A leucine lying on a strand among lysines and an arginine marked this binding site, a greasy side chain in positively charged company. The target was the EMBRYO DEFECTIVE 1674-like protein of Solanoideae, possibly just one domain of it, and the binder was an antibody Fv. Every structure and binding effect described here came from computation, not experiment.

Target: MAEANSFTLSSSFLKQVYLYDWWLIKADIGDGSKRLGVGGFTAKERPDGRVFHSTTIAKRRDTTTLVTVDGITILLSGFINRCRTLQNGFSSEVLKLF

Starting design: VH: QVQLVQSGAEVKKPGSSVKVSCKASGGTLLGYVVSWVRQAPGQGLEWMGWITAFSGKTNYAQKFQGRVIITADESSNTAYMELNSLKSEDTAVYYCAKLEDWIDLGDVQIPLEFDAIWGQGTMVTVSS VL: DIVLTQTPLSLPVSLGDQASISCRSSQSLLNSDGNTYLHWYLQKPGQSPKLLIYKVSNRASGVPDRFSGSGSGTDFTLKISRVEAEDLGVYFCSQSTLGPTLTFGAGTKLELK

This is the structural model for those sequences.
Amino acid sequence: MAEANSFTLSSSFLKQVYLYDWWLIKADIGDGSKRLGVGGFTAKERPDGRVFHSTTIAKRRDTTTLVTVDGITILLSGFINRCRTLQNGFSSEVLKLF
Amino acid sequence: QVQLVQSGAEVKKPGSSVKVSCKASGGTLLGYVVSWVRQAPGQGLEWMGWITAFSGKTNYAQKFQGRVIITADESSNTAYMELNSLKSEDTAVYYCAKLEDWIDLGDVQIPLEFDAIWGQGTMVTVSS
Amino acid sequence: DIVLTQTPLSLPVSLGDQASISCRSSQSLLNSDGNTYLHWYLQKPGQSPKLLIYKVSNRASGVPDRFSGSGSGTDFTLKISRVEAEDLGVYFCSQSTLGPTLTFGAGTKLELK
């Protein structure tokens, strides 16, 4: 299991991470497929520099719960950040799934 | 908790066509992979093909290539399977089902926790 | 295309017996993500198939622990430790490995002697 492209300010000890004002990320892995990731703030009140970027999402358990390839459960709080998600190349139809 | 509700039973003559609908409730069909599977009386399950509504991408079993058309209409949250040039051997119960563990977002796919969801089935009888 | 071969096709039992059903795949079902996409369904007369076991060994919600799945690669087994009347019906293995097709085994009818 490889952690790719992740820069985080959150604790790696936790099996769960809550994300606020979160957005979707996609990354090209070079074989024509893309990986889904998620970014967001780890606290509802946004302290400076407290952005979390996940490793590749291994599965979606429900509309607010994602599991990474390295076993971290991500709990999505509040609404998706539309602007950041669209800037990352997702269509607006994707927002209907979140 | 998507649920799949199919159209009612049909009786058809050889050479005609049938179009079976599969309406999703409790969630959007958008992004989901919808498969069509049939079962002749007393026989096993036979996969016919699938569609992803987001991309409109289809994949058909070789046996049905050229006779089956699978479509989806996001606005009505409904998938369709049309089988043409019906023969008596096409008499079967036709199921729509979510049997894949991923959501299609075009160039990205979201893996799902696996769960299988089947429609109630639609009996299609082809007789002279 | 991946072919699934189930044995036996008919399995007569007495209530309380252990039952064992085999599913053999024409190629490995191990995906590059480390998962094995082999599933088991039970279909009772007049009903849609219902999921019993997913990804080899995981029981679906509400499935009793007398059901167990095992195997790897190309060889898979469903076991019922003590058959009850509600377990009678046709069992299908299925694969959903990401690829051009899905497939089902021919089914195993679990029935009373």
């Amino acid at each position: 299991m490889a952690e790719a492209n992740s820069f985080t300010l959150s604790s790696s000890f936790l099996k769960q991470v809550y994300l606020y004002d979160w957005w979707l990320i996609k990354a090209d892995i070079g074989d024509g497929s893309k990986r889904l990731g998620v970014g967001g703030f780890t606290a509802k009140e946004r302290p400076d520099g407290r952005v979390f970027h996940s490793t590749t999402i291994a599965k979606r358990r429900d509309t607010t719960t994602l599991v990474t390839v390295d076993g971290i459960t991500i709990l999505l709080s509040g609404f998706i950040n539309r602007c950041r998600t669209l800037q990352n190349g997702f269509s607006s139809e994707v927002l209907k799934l979140f | 908790q998507v649920q799949l509700v199919q159209s009612g039973a049909e009786v058809k003559k050889p050479g005609s066509s049938v179009k079976v609908s599969c309406k999703a409730s409790g969630g959007t069909l958008l992004g989901y992979v919808v498969s069509w599977v049939r079962q002749a009386p007393g026989q096993g399950l036979e996969w016919m093909g699938w569609i992803t509504a987001f991309s409109g991408k289809t994949n058909y079993a070789q046996k049905f290539q050229g006779r089956v058309i699978i479509t989806a209409d996001e606005s009505s949250n409904t998938a369709y399977m049309e089988l043409n040039s019906l023969k008596s051997e096409d008499t079967a119960v036709y199921y729509c089902a979510k049997l894949e563990d991923w959501i299609d977002l075009g160039d990205v796919q979201i893996p799902l926790e696996f769960d299988a969801i089947w429609g109630q089935g639609t009996m299609v009888t082809v007789s002279s | 295309d991946i072919v699934l071969t189930q044995t036996p096709l008919s399995l007569p039992v007495s209530l309380g017996d252990q039952a064992s059903i085999s599913c053999r795949s024409s190629q490995s079902l191990l995906n590059s993500d480390g998962n094995t996409y082999l599933h088991w369904y039970l279909q009772k007369p007049g009903q849609s198939p219902k999921l019993l076991i997913y990804k080899v060994s995981n029981r679906a919600s509400g499935v009793p622990d007398r059901f167990s799945g095992s195997g790897s690669g190309t060889d898979f087994t469903l076991k019922i430790s003590r058959v009850e009347a509600e377990d009678l019906g046709v069992y299908f293995c299925s694969q959903s490995t990401l690829g051009p097709t899905l497939t089902f085994g021919a089914g195993t009818k679990l029935e009373l002697k």

The prefixes H: and L: denote the heavy and light chains, each numbered sequentially, and target residues have no prefix. At the start, CDR-H3 lay across the strands bearing Leu36 and Arg60, while H:Leu30, H:Phe54 and framework H:Glu74 met the helical stretch from Glu93 to Lys96.

Trial 1 made the CDR-H3 swaps H:I103V and H:Q109V, and computed binding went down. H:Ile103 had only grazed Arg60 and Leu97, and H:Gln109 had grazed Leu36. The variant could not be placed reliably, and such faint contacts did not explain why.

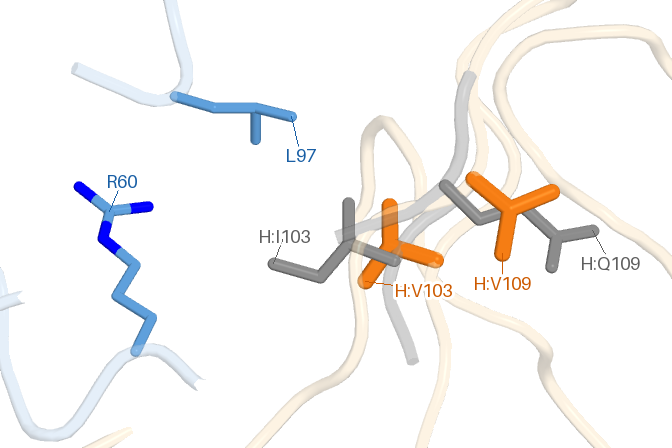
H:Q109V and H:I103V with Arg60 and Leu97, showing old side chains in gray, new ones in orange and target residues in blue. Dashes in these pictures mark polar contacts in a single prediction; the discussion ignores those that don't recur across predictions.

Trial 2, H:V108D with H:Q109F in the same loop, gave a poorer predicted binder. H:Val108 had rested against Lys26, Lys34 and Leu36. No dependable pose emerged, but a carboxylate may have suited the leucine and the lysines' hydrocarbon stems badly, despite the positive charges nearby.

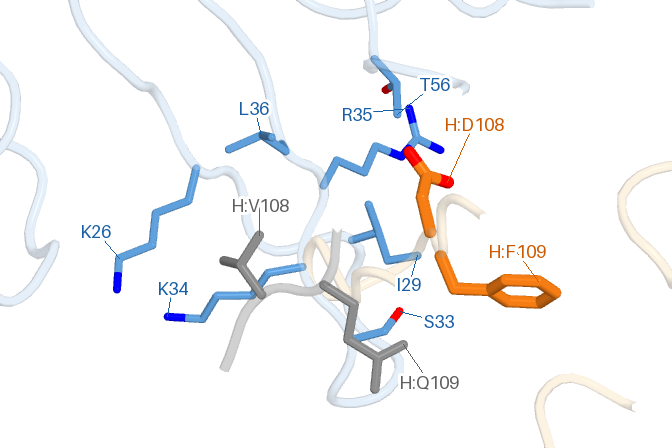
H:V108D and H:Q109F laid onto the earlier pose, near Lys26, Lys34 and Leu36.

Trial 3 combined H:V108I and H:I110L, and the predicted effect was strongly positive. H:Ile108 kept the valine's partners and also reached Arg35 and Phe90. H:Leu110 held Leu36 and Arg60 but gave up the isoleucine's contact with Phe98. A better nonpolar fit around Leu36 was a plausible cause, and this became the best design so far.

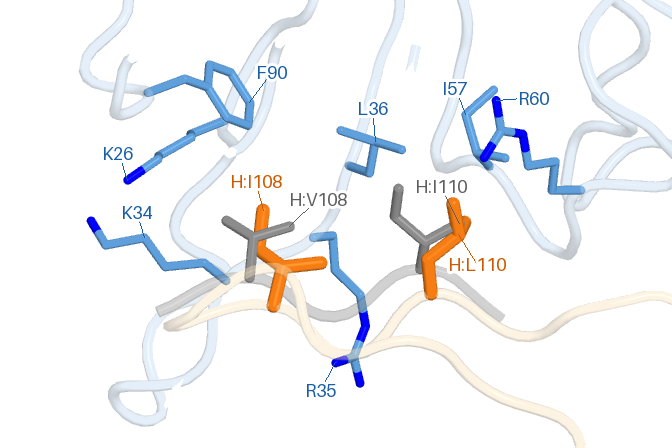
H:V108I and H:I110L with Arg35, Leu36, Arg60 and Phe90.

With H:I108V and H:P111N, trial 4 was superior by the score. The restored valine touched Lys34, Arg35 and Leu36, letting go of Lys26 and Phe90. H:Asn111 kept the proline's contact with Lys59 and its main-chain hydrogen bond to Arg60, and replaced packing against Ala58 with a hydrogen bond to that residue's backbone. This bond may have driven the gain. Both swaps were carried forward into the new best design so far, in which H:Leu110 also reached Phe98.

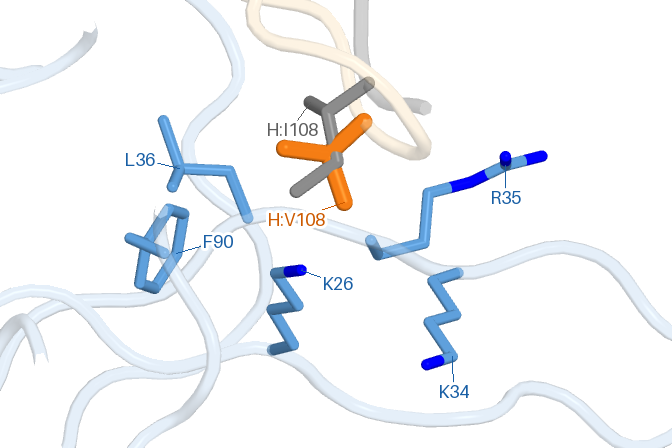
H:I108V with Lys26, Lys34, Arg35, Leu36 and Phe90.

Trial 5 placed H:G31W in CDR-H1 and H:F54M in CDR-H2, and computed binding fell sharply. The tryptophan leaned on Leu97, which glycine had only brushed. Methionine, however, merely skimmed Ser91, abandoning the phenyl ring's hold on Glu93 and Val94, and H:Leu105 and H:Leu110 lost Phe98. The new contact apparently could not offset these losses.

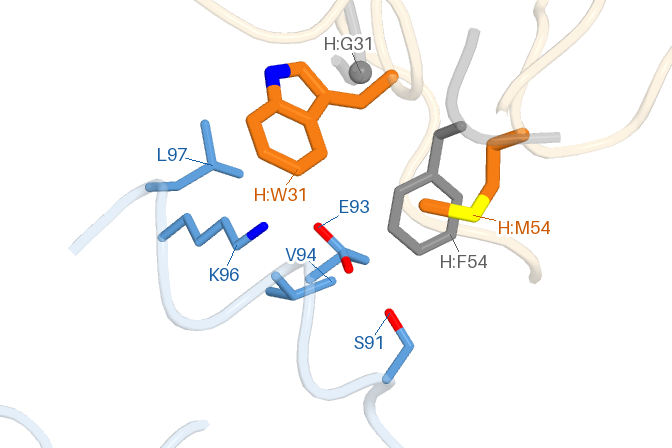
H:F54M and H:G31W with Ser91, Glu93, Val94, Lys96 and Leu97.

Trial 6 paired H:T28W in CDR-H1 with H:F54T and was expected to be a weaker binder. H:Trp28 traded the threonine's faint touch on Leu97 for one on Lys96. H:Thr54 made no lasting contact, probably being too short to cover Glu93 and Val94.

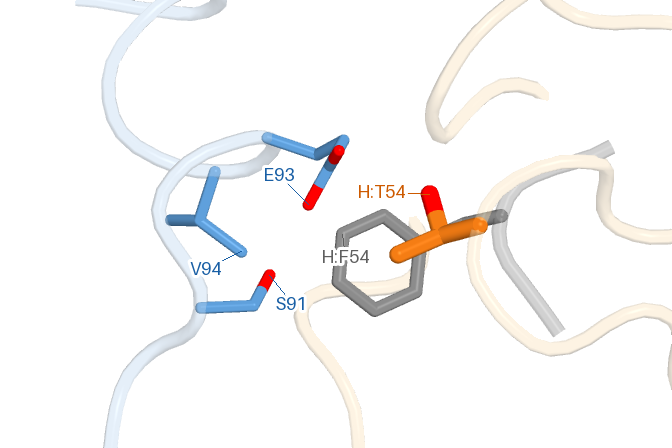
H:F54T with Ser91, Glu93 and Val94.

In trial 7, the CDR-H3 swaps H:D107G and H:N111P had a large negative predicted effect. H:Asp107 had formed salt bridges with Lys26 and Lys34, whereas glycine held nothing steadily. Proline regained its packing against Ala58 but had no donor for the hydrogen bond. Both polar losses probably mattered.

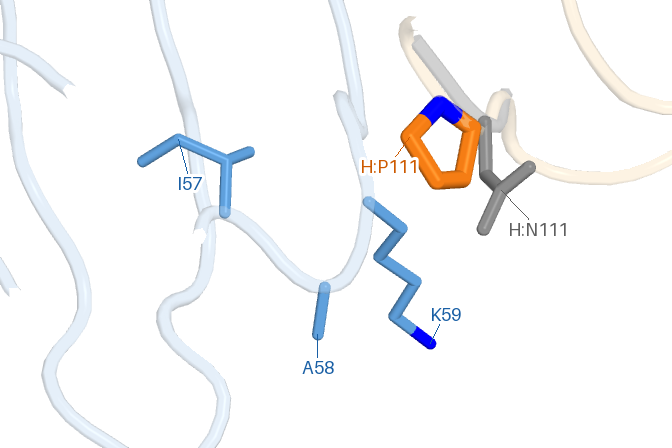
H:N111P with Ile57, Ala58 and Lys59.

Trial 8 used H:D107S and H:N111T, yielding a much poorer predicted binder. Serine hydrogen-bonded to Lys26 but, being neutral, could not replace the salt bridges. Threonine retained Lys59 and the main-chain bond to Arg60 while missing the Ala58 backbone. Polarity alone seemed insufficient without the right charge and reach.

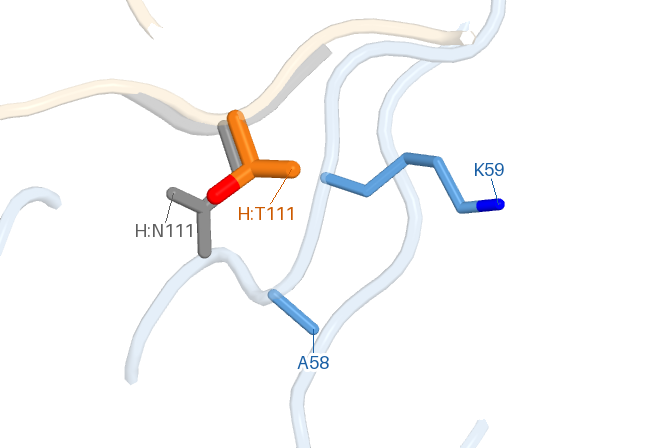
H:N111T with Ala58 and Lys59.

Trial 9 introduced H:D104R and H:L105F in CDR-H3 and was far inferior by the score. Arginine lost the aspartate's slight touch on Leu97. H:Phe105 kept Leu36 and Val94 and gained Phe90 and Leu97, but lost Phe98, as did H:Leu110. Other contacts came and went, including a new main-chain bond from H:Gln109 to Lys34. Added positive charge near a basic surface, or the ring's bulk, may have outweighed the gains.

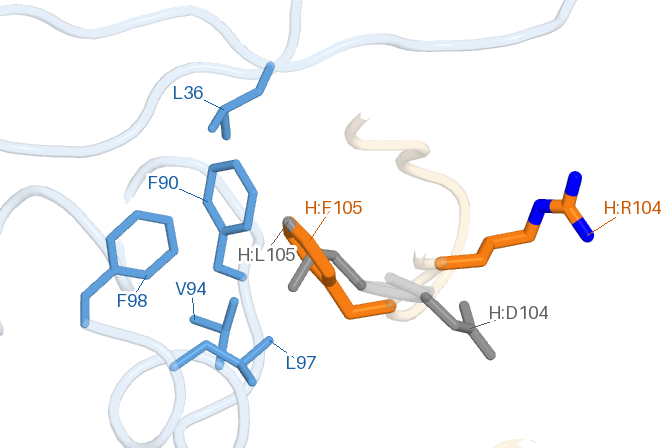
H:L105F and H:D104R with Leu36, Phe90, Val94, Leu97 and Phe98.

After H:D107A and H:E113Y in trial 10, computed binding dropped steeply. CDR-H3's H:Glu113 had lain against Lys59 and Arg61, forming a salt bridge with the lysine. The variant's placement was uncertain, but removing both acids presumably cost much of the loop's attraction to the basic strands.

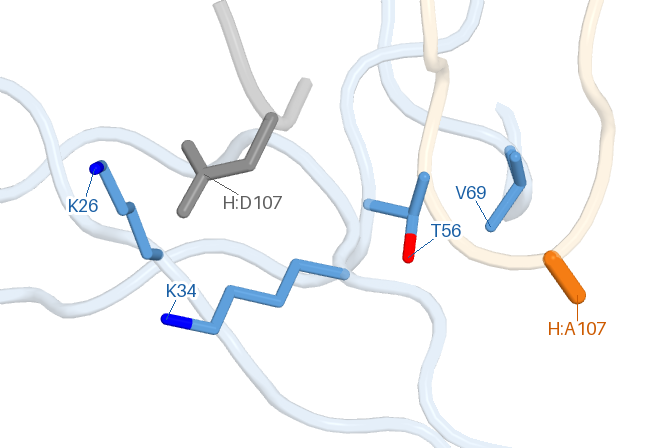
H:D107A laid onto the earlier pose, near Lys26 and Lys34.

Trial 11, H:L110Y plus H:L112F, was expected to be a far weaker binder. Tyrosine kept Leu36 and Phe98 but lost Arg60, and H:Phe112 only grazed that arginine, against which H:Leu112 had nestled. The pose shifted, H:Asn111 lost its bond to Ala58, and H:Leu105 left Phe98. The rings may have been too bulky for this stretch of CDR-H3.

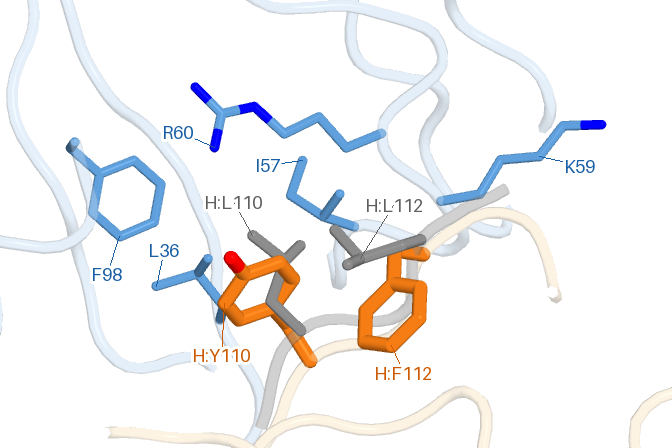
H:L110Y and H:L112F with Leu36, Arg60 and Phe98.

For trial 12, the swaps were H:F54Y and H:V108L, and the predicted effect was heavily negative. No trustworthy pose showed what became of the old contacts with Glu93 and Val94, or with Lys34, Arg35 and Leu36. The added hydroxyl or the loss of β-branching could have been responsible.

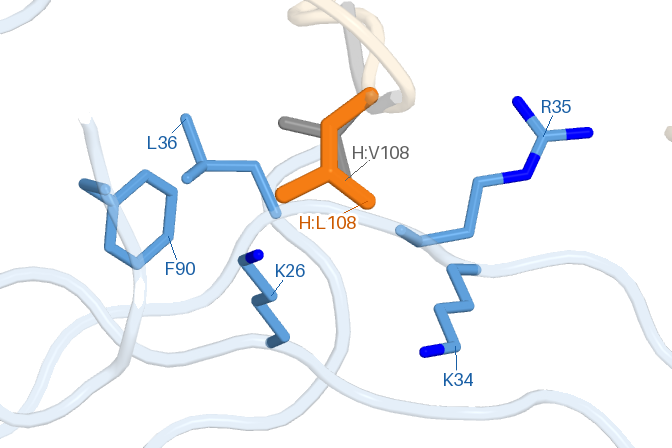
H:V108L with Lys34, Arg35 and Leu36.

Trial 13 brought in H:D107N and H:L110N, and computed binding went far down. The complex could not be modelled with confidence. H:Asn107 resembled aspartate but lacked its charge, while H:Asn110 put a polar amide where leucine had met Leu36, Arg60 and Phe98. Either could have hurt.

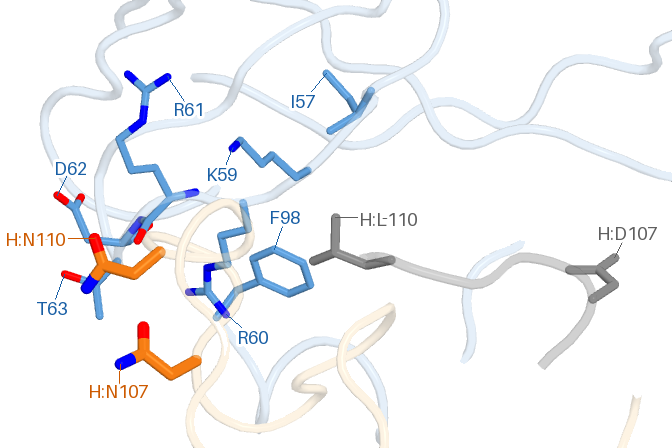
H:L110N and H:D107N laid onto the earlier pose, near Arg60 and Phe98.

H:L105W and H:D107W made trial 14 a much poorer predicted binder. Its pose was also unreliable. Tryptophan may have overfilled the leucine's place among Leu36, Val94 and Phe98, and at H:107 it could not form salt bridges.

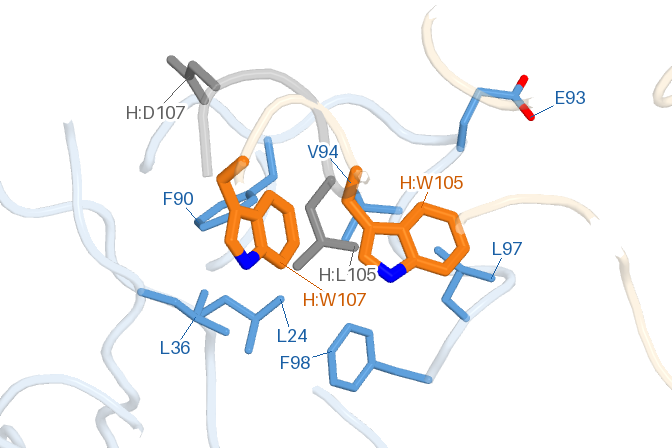
H:D107W and H:L105W laid onto the earlier pose, near Leu36, Val94 and Phe98.

Trial 15, with H:F54H and H:Q109Y, proved greatly inferior by the score. Histidine settled on Leu97 instead of Glu93 and Val94, and H:Leu30 lost Glu93. Tyrosine brushed Leu36 just as glutamine had, which suggested that the smaller, more polar ring at H:54 was the likelier cause.

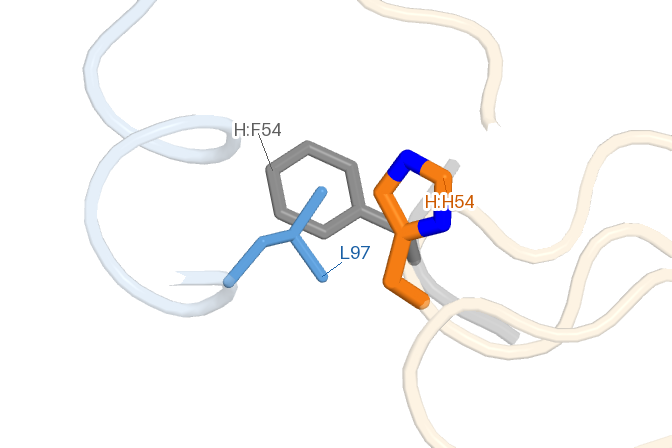
H:F54H with Leu97, the old binder laid onto the new pose.

Trial 16 joined H:D107G to H:V108N, with a strongly negative predicted effect. No credible pose was found. The swaps removed both the charge facing Lys26 and Lys34 and the nonpolar group beside Leu36, probably undermining this end of the loop.

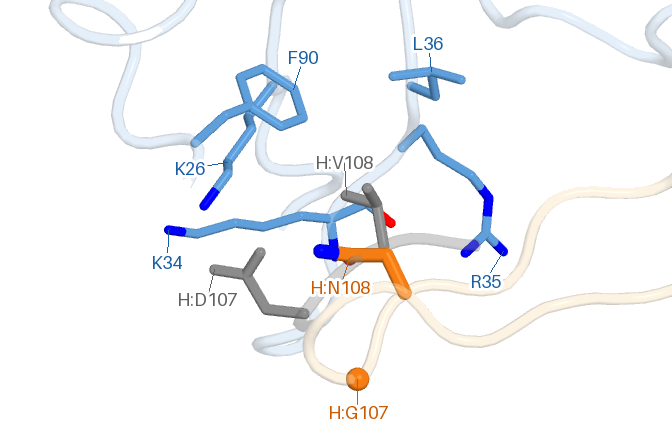
H:V108N and H:D107G laid onto the earlier pose, near Lys26, Lys34 and Leu36.

The best design overall came from trial 4 and differed from the start only by H:I110L and H:P111N. It was a far better predicted binder, with a confidently modelled interface.

Final design: VH: QVQLVQSGAEVKKPGSSVKVSCKASGGTLLGYVVSWVRQAPGQGLEWMGWITAFSGKTNYAQKFQGRVIITADESSNTAYMELNSLKSEDTAVYYCAKLEDWIDLGDVQLNLEFDAIWGQGTMVTVSS VL: DIVLTQTPLSLPVSLGDQASISCRSSQSLLNSDGNTYLHWYLQKPGQSPKLLIYKVSNRASGVPDRFSGSGSGTDFTLKISRVEAEDLGVYFCSQSTLGPTLTFGAGTKLELK

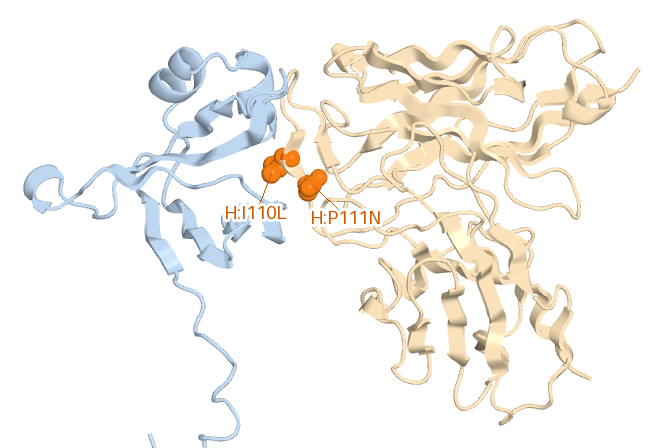
The whole final complex, with the target pale blue, the binder pale orange and side chains differing from the start as orange spheres.

Since swaps came in pairs, the lessons for single positions remained inferences. The predictions favored a CDR-H3 with modest aliphatic side chains around Leu36: H:Leu105 toward Val94 and Phe98, β-branched valine or isoleucine at H:108, and H:Leu110 toward Arg60 and Phe98, with H:Leu112 also against Arg60. Acids flanked this core, H:Asp107 pairing with Lys26 and Lys34, and H:Glu113 with Lys59. H:Asn111 tied the loop to the backbone of Ala58 and Arg60. On the helix, the predictions favored H:Phe54 over Glu93 and Val94, alongside the unvaried contacts of H:Leu30 and H:Glu74 with Lys96. They disfavored designs that neutralized the CDR-H3 acids, replaced H:Phe54, put polar groups at H:108 or H:110, or exchanged the loop's leucines for aromatic rings.